# A nanobody interface with LicR_1

The target was the LicR_1 protein from Enterobacteriaceae, or possibly one domain of it: MISTARIGEKDKPVIMIAPFPTDYQLEQIGKLVLVDRTRPWMLDKYFDASHFRIVEGEIDQQTLFKTLCDQLHEEGFVDAAFLDSVIEREAIVSTLLGDGIALPHALGLLAKKTVVYTVLAPQGIAWGDETAHVIFLLAISKSEYEEAMAIYDIFVTFLRERAMTRLCACQNFTQFKTVAMECVSRF

The starting binder was a nanobody of 124 residues: QVQLVESGGGLVQPGGSLRLSCAASGFTFSYYTMGWFRQDPGKEREFVAALLVAEGITAYADSVKGRFTISRDNAKNTLYLQMNNPKPEDTAVYYCARSRGSLFGRSEIFYDYWGQGTQVTVSS

In silico complex, binder last:
């Protein structure tokens, strides 16, 4: 007997039902993939040593914004108008989340390419009536906006882990990324 | 004074539709991201959808994608949530929320003003 289905022969279990995960198994796989990889992967993709600074002297907020935005403009991440938008956005309501962490960004999704520019300021930068020690300048493009929502989850983990002191003690990007990865990987 | 007032909640059958409204006042609507969150009794608040008002750009929780639509009417300073094909697990109190500026995040930590909520009940 010639058959593509070998079912019914007593000598062999002939059809392996392809192992389809149950709904529960699919849910568990999805949870593991999402929890283990989404935040670490976003950290690898959008944070880079070329967009990382440690400020050890006095610098004011507007000078910081100009320095970062001018670099991003030269690199093609943003247009020249991005700086003015960041300044205008900050003036509406401070982007300091508390705990010394600030998230300056533009009005809207104005970047051509998405990047996070990280600044560590151990001595602090005046931020309205408060002080920022860890600053993440967000340049987010419209083409990546759904993925960029997960970038915000990284910042939630820093706040929940009270990571400002550990992050701000870092002396280079490698140390920063090690601390940041530890924070996001715990969850 | 910032005010967010939800309306339009109620009982809906599975597969039906319901539209929630949030009347906003006391701030420049176009400067902000607006969101919808929901909460079951005894659980934490869950992100549903967000809209960056100036650009009309939206994001959704995976559990509601393709079924719910967030939108706004800038002339009325009003945010909407169109709930199509609701399921029993969509039963919750729904909250309108305003972000801390134009932040576009899923966590409630990014939202500084909240409405009183409107109950949505999806019958089984």
């Amino acid at each position: 007997m010639i058959s593509t289905a070998r079912i019914g022969e007593k000598d062999k279990p002939v059809i392996m039902i392809a192992p389809f995960p149950t709904d529960y198994q699919l849910e568990q796989i999805g949870k593991l993939v999402l929890v283990d990889r989404t935040r670490p992967w976003m950290l690898d993709k959008y944070f880079d040593a070329s967009h990382f600074r440690i400020v050890e002297g006095e610098i004011d907020q507007q000078t910081l914004f100009k320095t970062l935005c001018d670099q991003l403009h030269e690199e093609g991440f943003v247009d020249a108008a991005f700086l003015d938008s960041v300044i205008e956005r900050e003036a509406i309501v401070s982007t300091l989340l508390g705990d010394g962490i600030a998230l300056p960004h533009a009005l809207g999704l104005l970047a051509k390419k998405t990047v996070v520019y990280t600044v560590l300021a151990p001595q602090g930068i005046a931020w309205g009536d408060e002080t920022a020690h860890v600053i993440f300048l967000l340049a987010i493009s419209k083409s990546e906006y759904e993925e960029a929502m997960a970038i915000y989850d990284i910042f939630v983990t820093f706040l929940r882990e009270r990571a400002m002191t550990r992050l701000c003690a870092c002396q280079n990007f490698t140390q920063f990324k090690t601390v940041a990865m530890e924070c996001v990987s715990r969850f | 004074q910032v005010q967010l007032v939800e309306s339009g909640g109620g009982l809906v059958q599975p597969g039906g539709s319901l539209r929630l409204s949030c009347a906003a006042s006391g701030f420049t609507f176009s400067y902000y991201t607006m969101g919808w969150f929901r909460q079951d009794p005894g659980k934490e608040r869950e992100f549903v959808a967000a809209l960056l008002v100036a650009e009309g750009i939206t994001a959704y929780a995976d559990s509601v994608k393709g079924r719910f639509t967030i939108s706004r009417d800038n002339a009325k300073n009003t945010l909407y949530l169109q709930m199509n094909n609701p399921k029993p697990e969509d039963t919750a109190v729904y909250y309108c929320a305003r972000s801390r500026g134009s932040l576009f995040g899923r966590s409630e930590i990014f939202y500084d003003y909240w409405g009183q909520g409107t109950q949505v009940t999806v019958s089984s």

The site comprised two helical stretches of the target, one bearing Arg89 and Ile92 and the other running from Tyr145 to Leu159, along with loop residues such as Leu97, His105 and Lys142. The binder's CDR3 supplied most of the contacts, with CDR1 beside target Ile92 and CDR2 beside target Lys142 and Tyr145. Residues are numbered sequentially along each chain, not by an antibody scheme.

Nothing was assayed; all structures and effects on binding were predicted by a model. Each mutant was made from, and compared with, the best design up to that point, called the working design.

## CDR3 and CDR1 around target Arg89

When aspartate was put in place of binder Ser102 and alanine in place of Gly105, predicted binding rose sharply. The serine had hydrogen-bonded to target Arg89 and His105. Aspartate kept the histidine bond, formed a salt bridge with Arg89 and accepted a hydrogen bond from the target backbone at Gly108. Alanine rested against target Tyr152, which glycine had only grazed. Either substitution could have contributed, and both entered the working design.

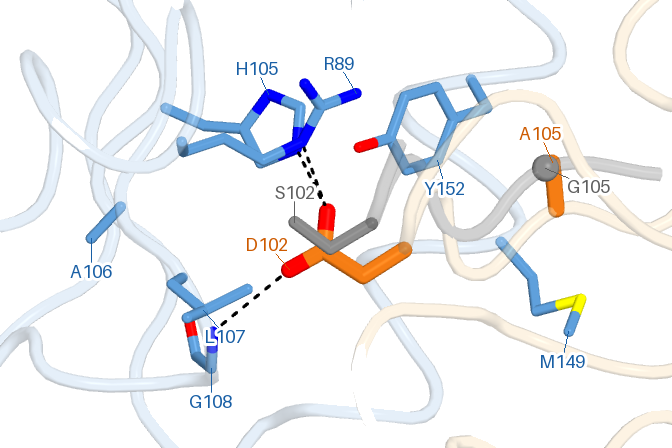
Aspartate for Ser102 and alanine for Gly105 near target Arg89, His105, Gly108 and Tyr152, with old side chains gray, new ones orange and target residues blue. Each close-up shows one of several predicted models, with close polar atoms joined by dashes; the text counts only contacts that most of the models share.

The model indicated that phenylalanine in place of binder Tyr31, with glycine in place of Tyr32, greatly weakened the interface. Residue 31 left target Ile92 for Leu107, and residue 32 lost its faint contact with Ile92. Two salt bridges also disappeared, from binder Glu55 to target Lys142 and from binder Asp102 to target Arg89, suggesting a disturbance beyond CDR1.

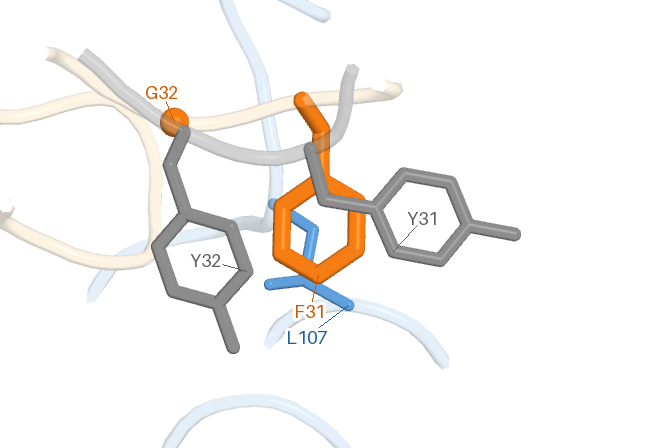
Phenylalanine for Tyr31 and glycine for Tyr32 near target Leu107, with the old binder laid onto the new pose.

The mutant with lysine in place of Tyr31 behaved in the model as a much poorer binder. Whereas the tyrosine had lain against target Ile92, lysine hardly reached it, and the pose shifted. The flexible chain apparently made a poor substitute for the ring in this setting.

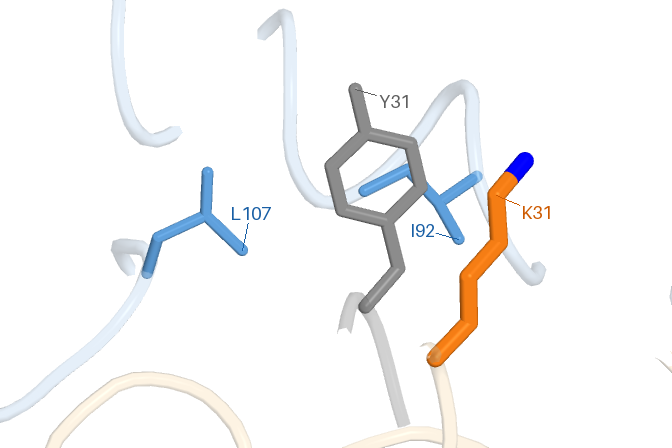
Lysine for Tyr31 near target Ile92 and Leu107.

The binder next received leucine in place of Arg100, arginine in place of Leu103 and glycine in place of Ala105. A large predicted impairment followed. Residue 100 lost its hydrogen bonds to the target backbone at Ser94 and Leu96, and residue 105 drew away from target Tyr152. The new arginine found backbone partners but brought its positive charge close to target Arg89. Any of these changes might have been costly.

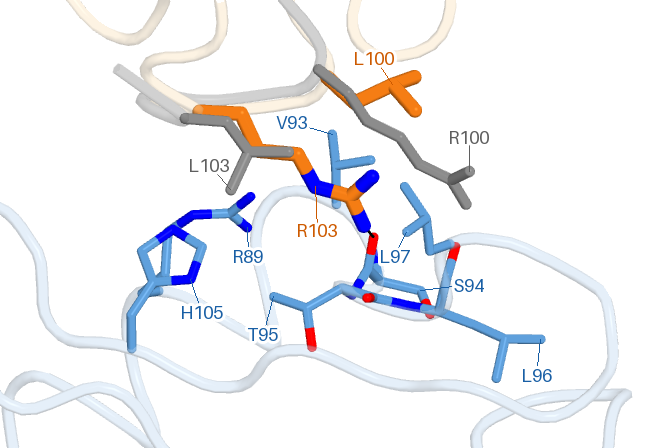
Arginine for Leu103 and leucine for Arg100 near target Arg89, Ser94, Leu96 and His105.

Leucine in place of binder Glu55, tryptophan in place of Asp102 and valine in place of Arg106 appeared, by computation, to compromise binding severely. No reliable pose emerged. The original residues had formed salt bridges with target Lys142, Arg89 and Asp153, respectively, and none of the hydrophobic replacements could supply a charge.

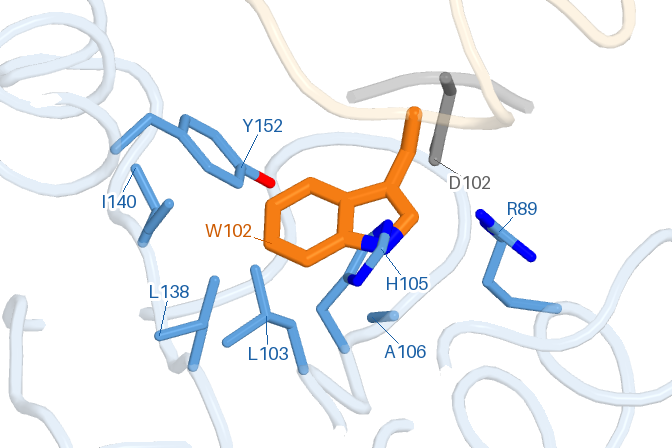
Tryptophan for Asp102 near target Arg89 and His105, with the mutant laid onto the earlier pose.

## The helical face and the CDR1 edge

With isoleucine in place of binder Leu103, predicted binding was stronger than for the working design. Both isomers lay against target His105 and Tyr152, so the contacts did not explain the gain. The substitution was carried forward.

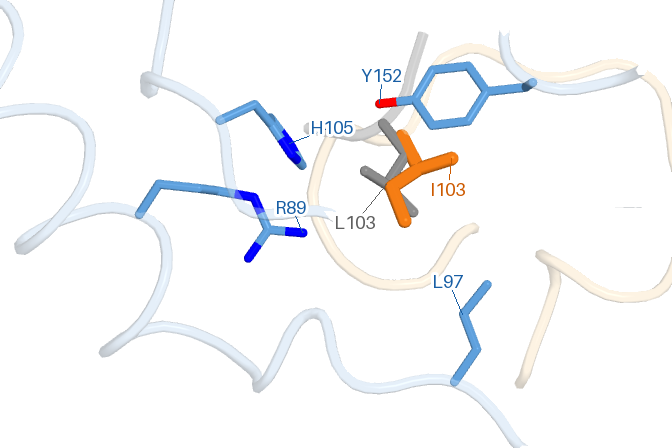
Isoleucine for Leu103 near target His105 and Tyr152.

When alanine was put in place of binder Thr58, histidine in place of Arg100 and aspartate in place of Phe104, predicted binding fell steeply. The model could not place this mutant with confidence. Thr58 had made no steady contact, but Arg100 had bonded to the target backbone at Ser94, and Phe104 had covered target Tyr145 and Met149. A carboxylate probably suited that hydrophobic patch poorly, although its effect was not isolated.

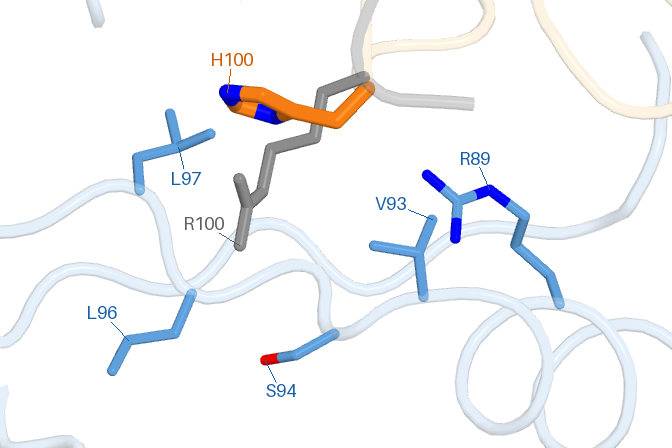
Histidine for Arg100 near target Arg89, Val93 and Ser94.

According to the model, serine in place of Phe104 weakened the interface considerably. Serine still touched target Tyr145 and Met149 and even hydrogen-bonded to the tyrosine. Elsewhere, binder Arg106 lost its salt bridge to target Asp153, while binder Lys65 gained one to target Glu146. The new polar contacts apparently could not make up for the surface that a phenyl ring buries.

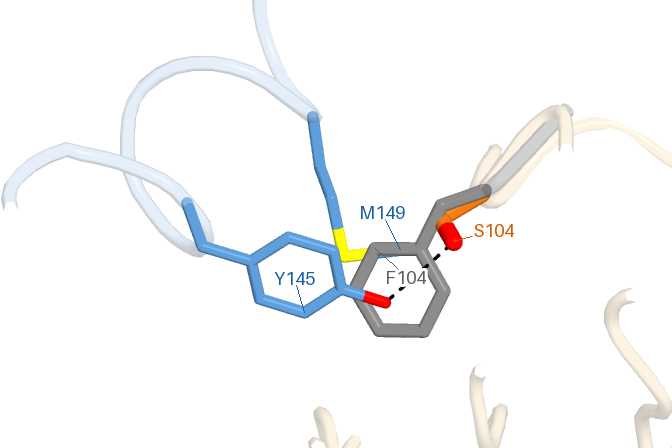
Serine for Phe104 near target Tyr145 and Met149.

A mutant with lysine in place of Tyr31, now alongside Ile103, was modelled as a far weaker binder. Lysine again only brushed target Ile92 and the pose moved, this time separating binder Arg106 from target Asp153.

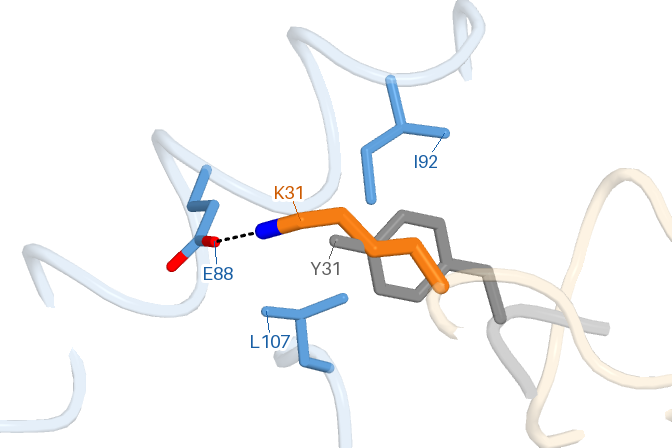
Lysine for Tyr31 near target Glu88, Ile92 and Leu107.

The binder was then given glutamine in place of Phe110. The computed result was a severe impairment, with no dependable pose. The phenyl ring had nestled among target Leu97, Leu103, Tyr152 and Val156, a hydrophobic pocket that presumably offered a polar amide little in return for shedding its water.

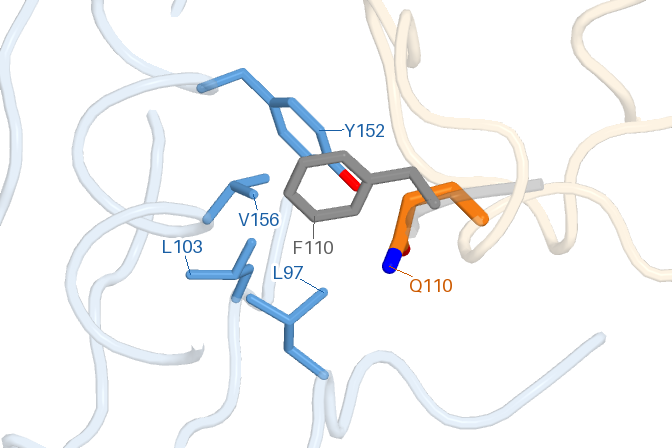
Glutamine for Phe110 near target Leu97, Leu103, Tyr152 and Val156.

Valine in place of binder Ala105 appeared in the prediction to reduce binding greatly. It still met target Tyr152, but the pose shifted. Although some new contacts formed, binder Arg106 lost target Asp153 and binder Ile109 lost target Val156. There was probably too little room for a branched side chain.

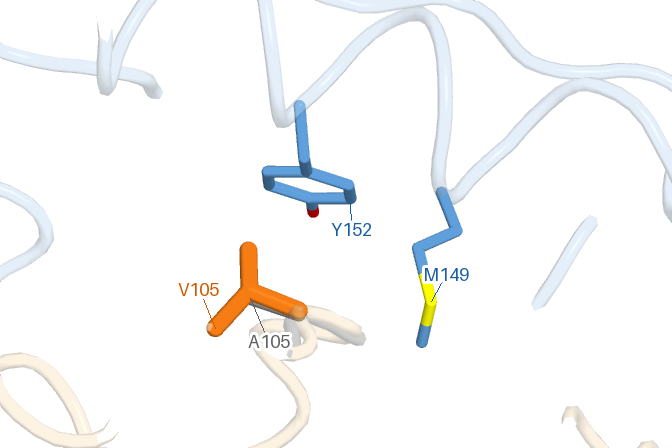
Valine for Ala105 near target Met149 and Tyr152, with the old binder laid onto the new pose.

With lysine in place of binder Tyr31, valine in place of Thr33 and asparagine in place of Ile103, modelled binding was stronger than for the working design. Asparagine preserved the packing on target Tyr152 and added hydrogen bonds to Arg89, His105 and Tyr152, exploiting polar groups that isoleucine could not. Lysine now lay along target Ile92 and formed a salt bridge with Glu88, while residue 33 made no steady contact before or after. Because lysine alone had twice lowered predicted binding, its fit seemed to depend on its companions. All three substitutions were kept.

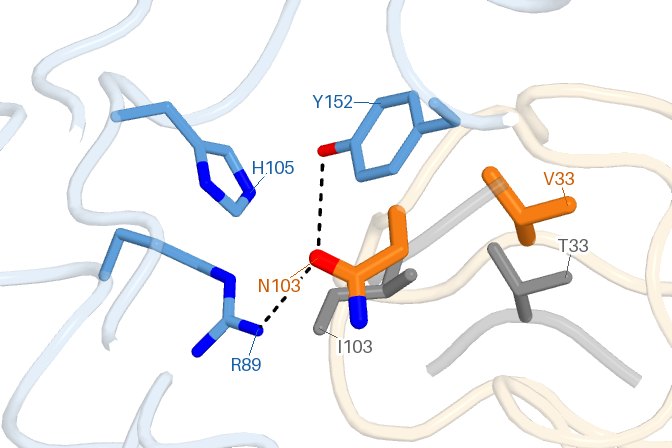
Asparagine for Ile103 and valine for Thr33, shown with target Arg89, His105 and Tyr152.

## The polar cluster and the hydrophobic pockets

When leucine alone was put in place of binder Arg100, predicted binding dropped sharply. The main-chain hydrogen bond to target Arg89 survived, but the packing on Val93 and the bond to the Ser94 backbone did not. The target loop seemed to call for arginine's reach and hydrogen-bond donors.

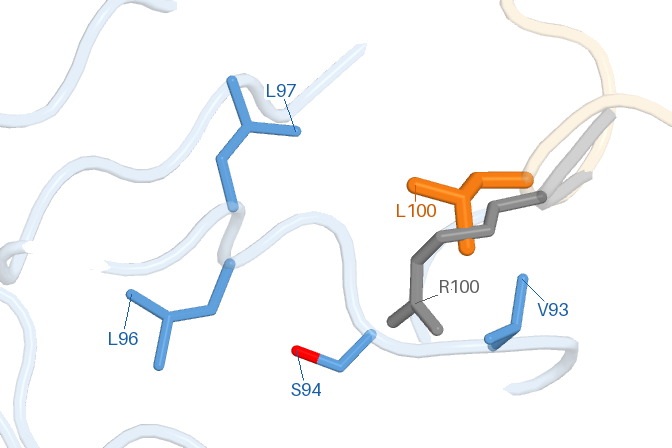
Leucine for Arg100 near target Val93 and Ser94.

The model suggested that lysine in place of binder Tyr32 greatly weakened the interface. The tyrosine had scarcely touched target Ile92, and lysine found no steady partner. Yet binder Arg100 and Asn103 both lost hydrogen bonds to target Arg89, so the ring may have helped to hold CDR3 in position.

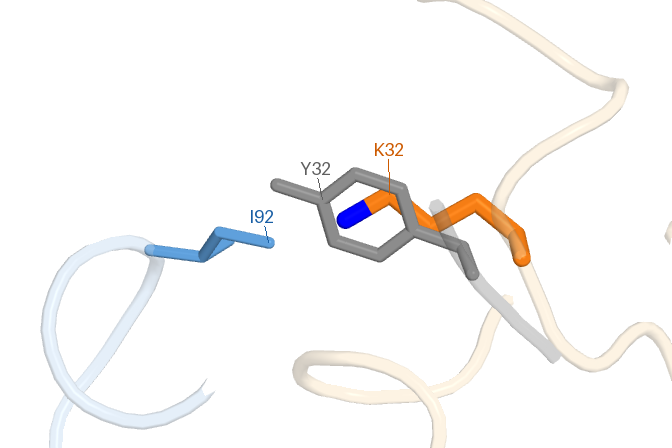
Lysine for Tyr32 near target Ile92.

The mutant with alanine in place of binder Phe104, leucine in place of Phe110 and proline in place of Tyr113 was predicted to be a badly compromised binder, and its pose was uncertain. Both rings that had filled hydrophobic sites were gone. Tyr113 had no steady target contact, but proline could also have distorted the loop.

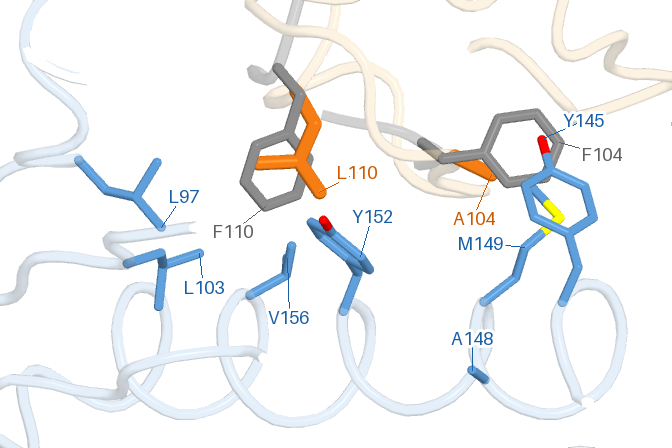
Leucine for Phe110 and alanine for Phe104 near target Leu97, Tyr145, Met149, Tyr152 and Val156.

The binder was also altered by isoleucine in place of Ala105 and tryptophan in place of Phe110. Predicted binding suffered heavily, and no trustworthy pose was found. Both original residues had touched target Tyr152, so enlarging them may have overfilled the space around it.

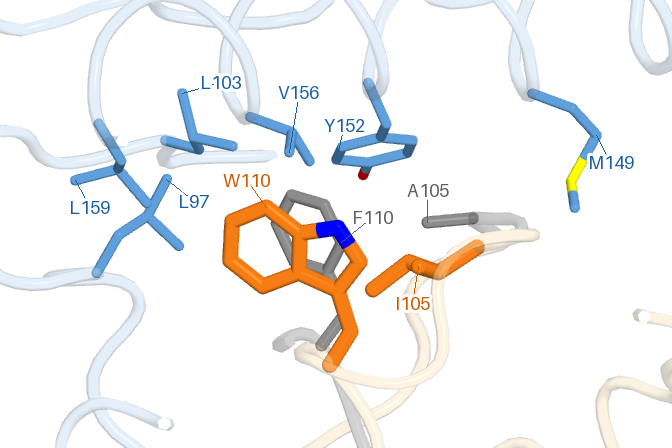
Tryptophan for Phe110 and isoleucine for Ala105 near target Leu97, Tyr152 and Val156.

Alanine in place of binder Asn103, with phenylalanine in place of Tyr113, appeared in the model to compromise binding greatly. Alanine still touched target Tyr152 but could not hydrogen-bond to it, Arg89 or His105. Residue 113 had no steady target contact in either form, making the loss of the amide the likelier, though unproven, cause.

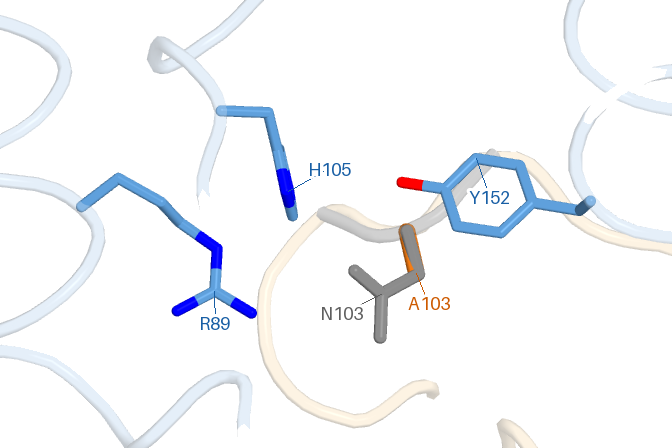
Alanine for Asn103 near target Arg89, His105 and Tyr152.

## The interface as a whole

The best design carried Lys31, Val33, Asp102, Asn103 and Ala105, and was predicted to bind far better than the starting nanobody, with a confidently modelled interface: QVQLVESGGGLVQPGGSLRLSCAASGFTFSKYVMGWFRQDPGKEREFVAALLVAEGITAYADSVKGRFTISRDNAKNTLYLQMNNPKPEDTAVYYCARSRGDNFARSEIFYDYWGQGTQVTVSS

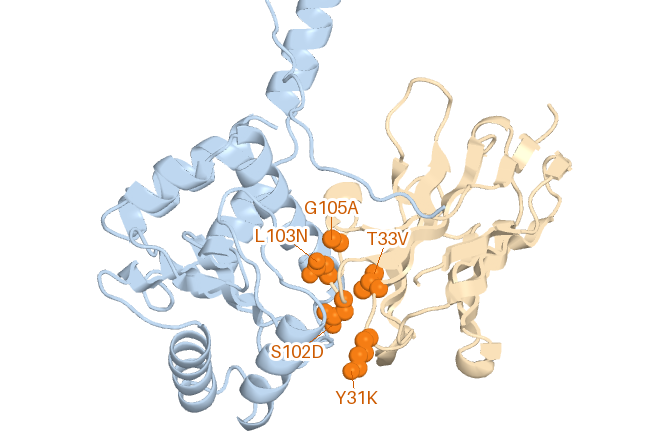
The final complex, with the target pale blue, the binder pale orange and side chains that differ from the start as orange spheres.

The predictions favored a polar cluster facing target Arg89 and His105, with aspartate at binder position 102 and asparagine at 103, although isoleucine also served at 103. Binder Arg100 tied down the adjacent target loop. Beside this cluster, they favored phenylalanines at binder positions 104 and 110, the first on target Tyr145 and Met149 and the second in the pocket around Leu97 and Val156, with a small alanine at 105 against target Tyr152.

At the rim, binder Glu55 and Arg106 complemented target Lys142 and Asp153, and Tyr32 was best left alone despite its slight contact. Lysine at binder position 31 was favored only in the company of Val33 and Asn103. The changes to avoid, by these predictions, were polar replacements for either phenylalanine, extra bulk at 105, removal of Arg100 and, less certainly, a positive charge at 103.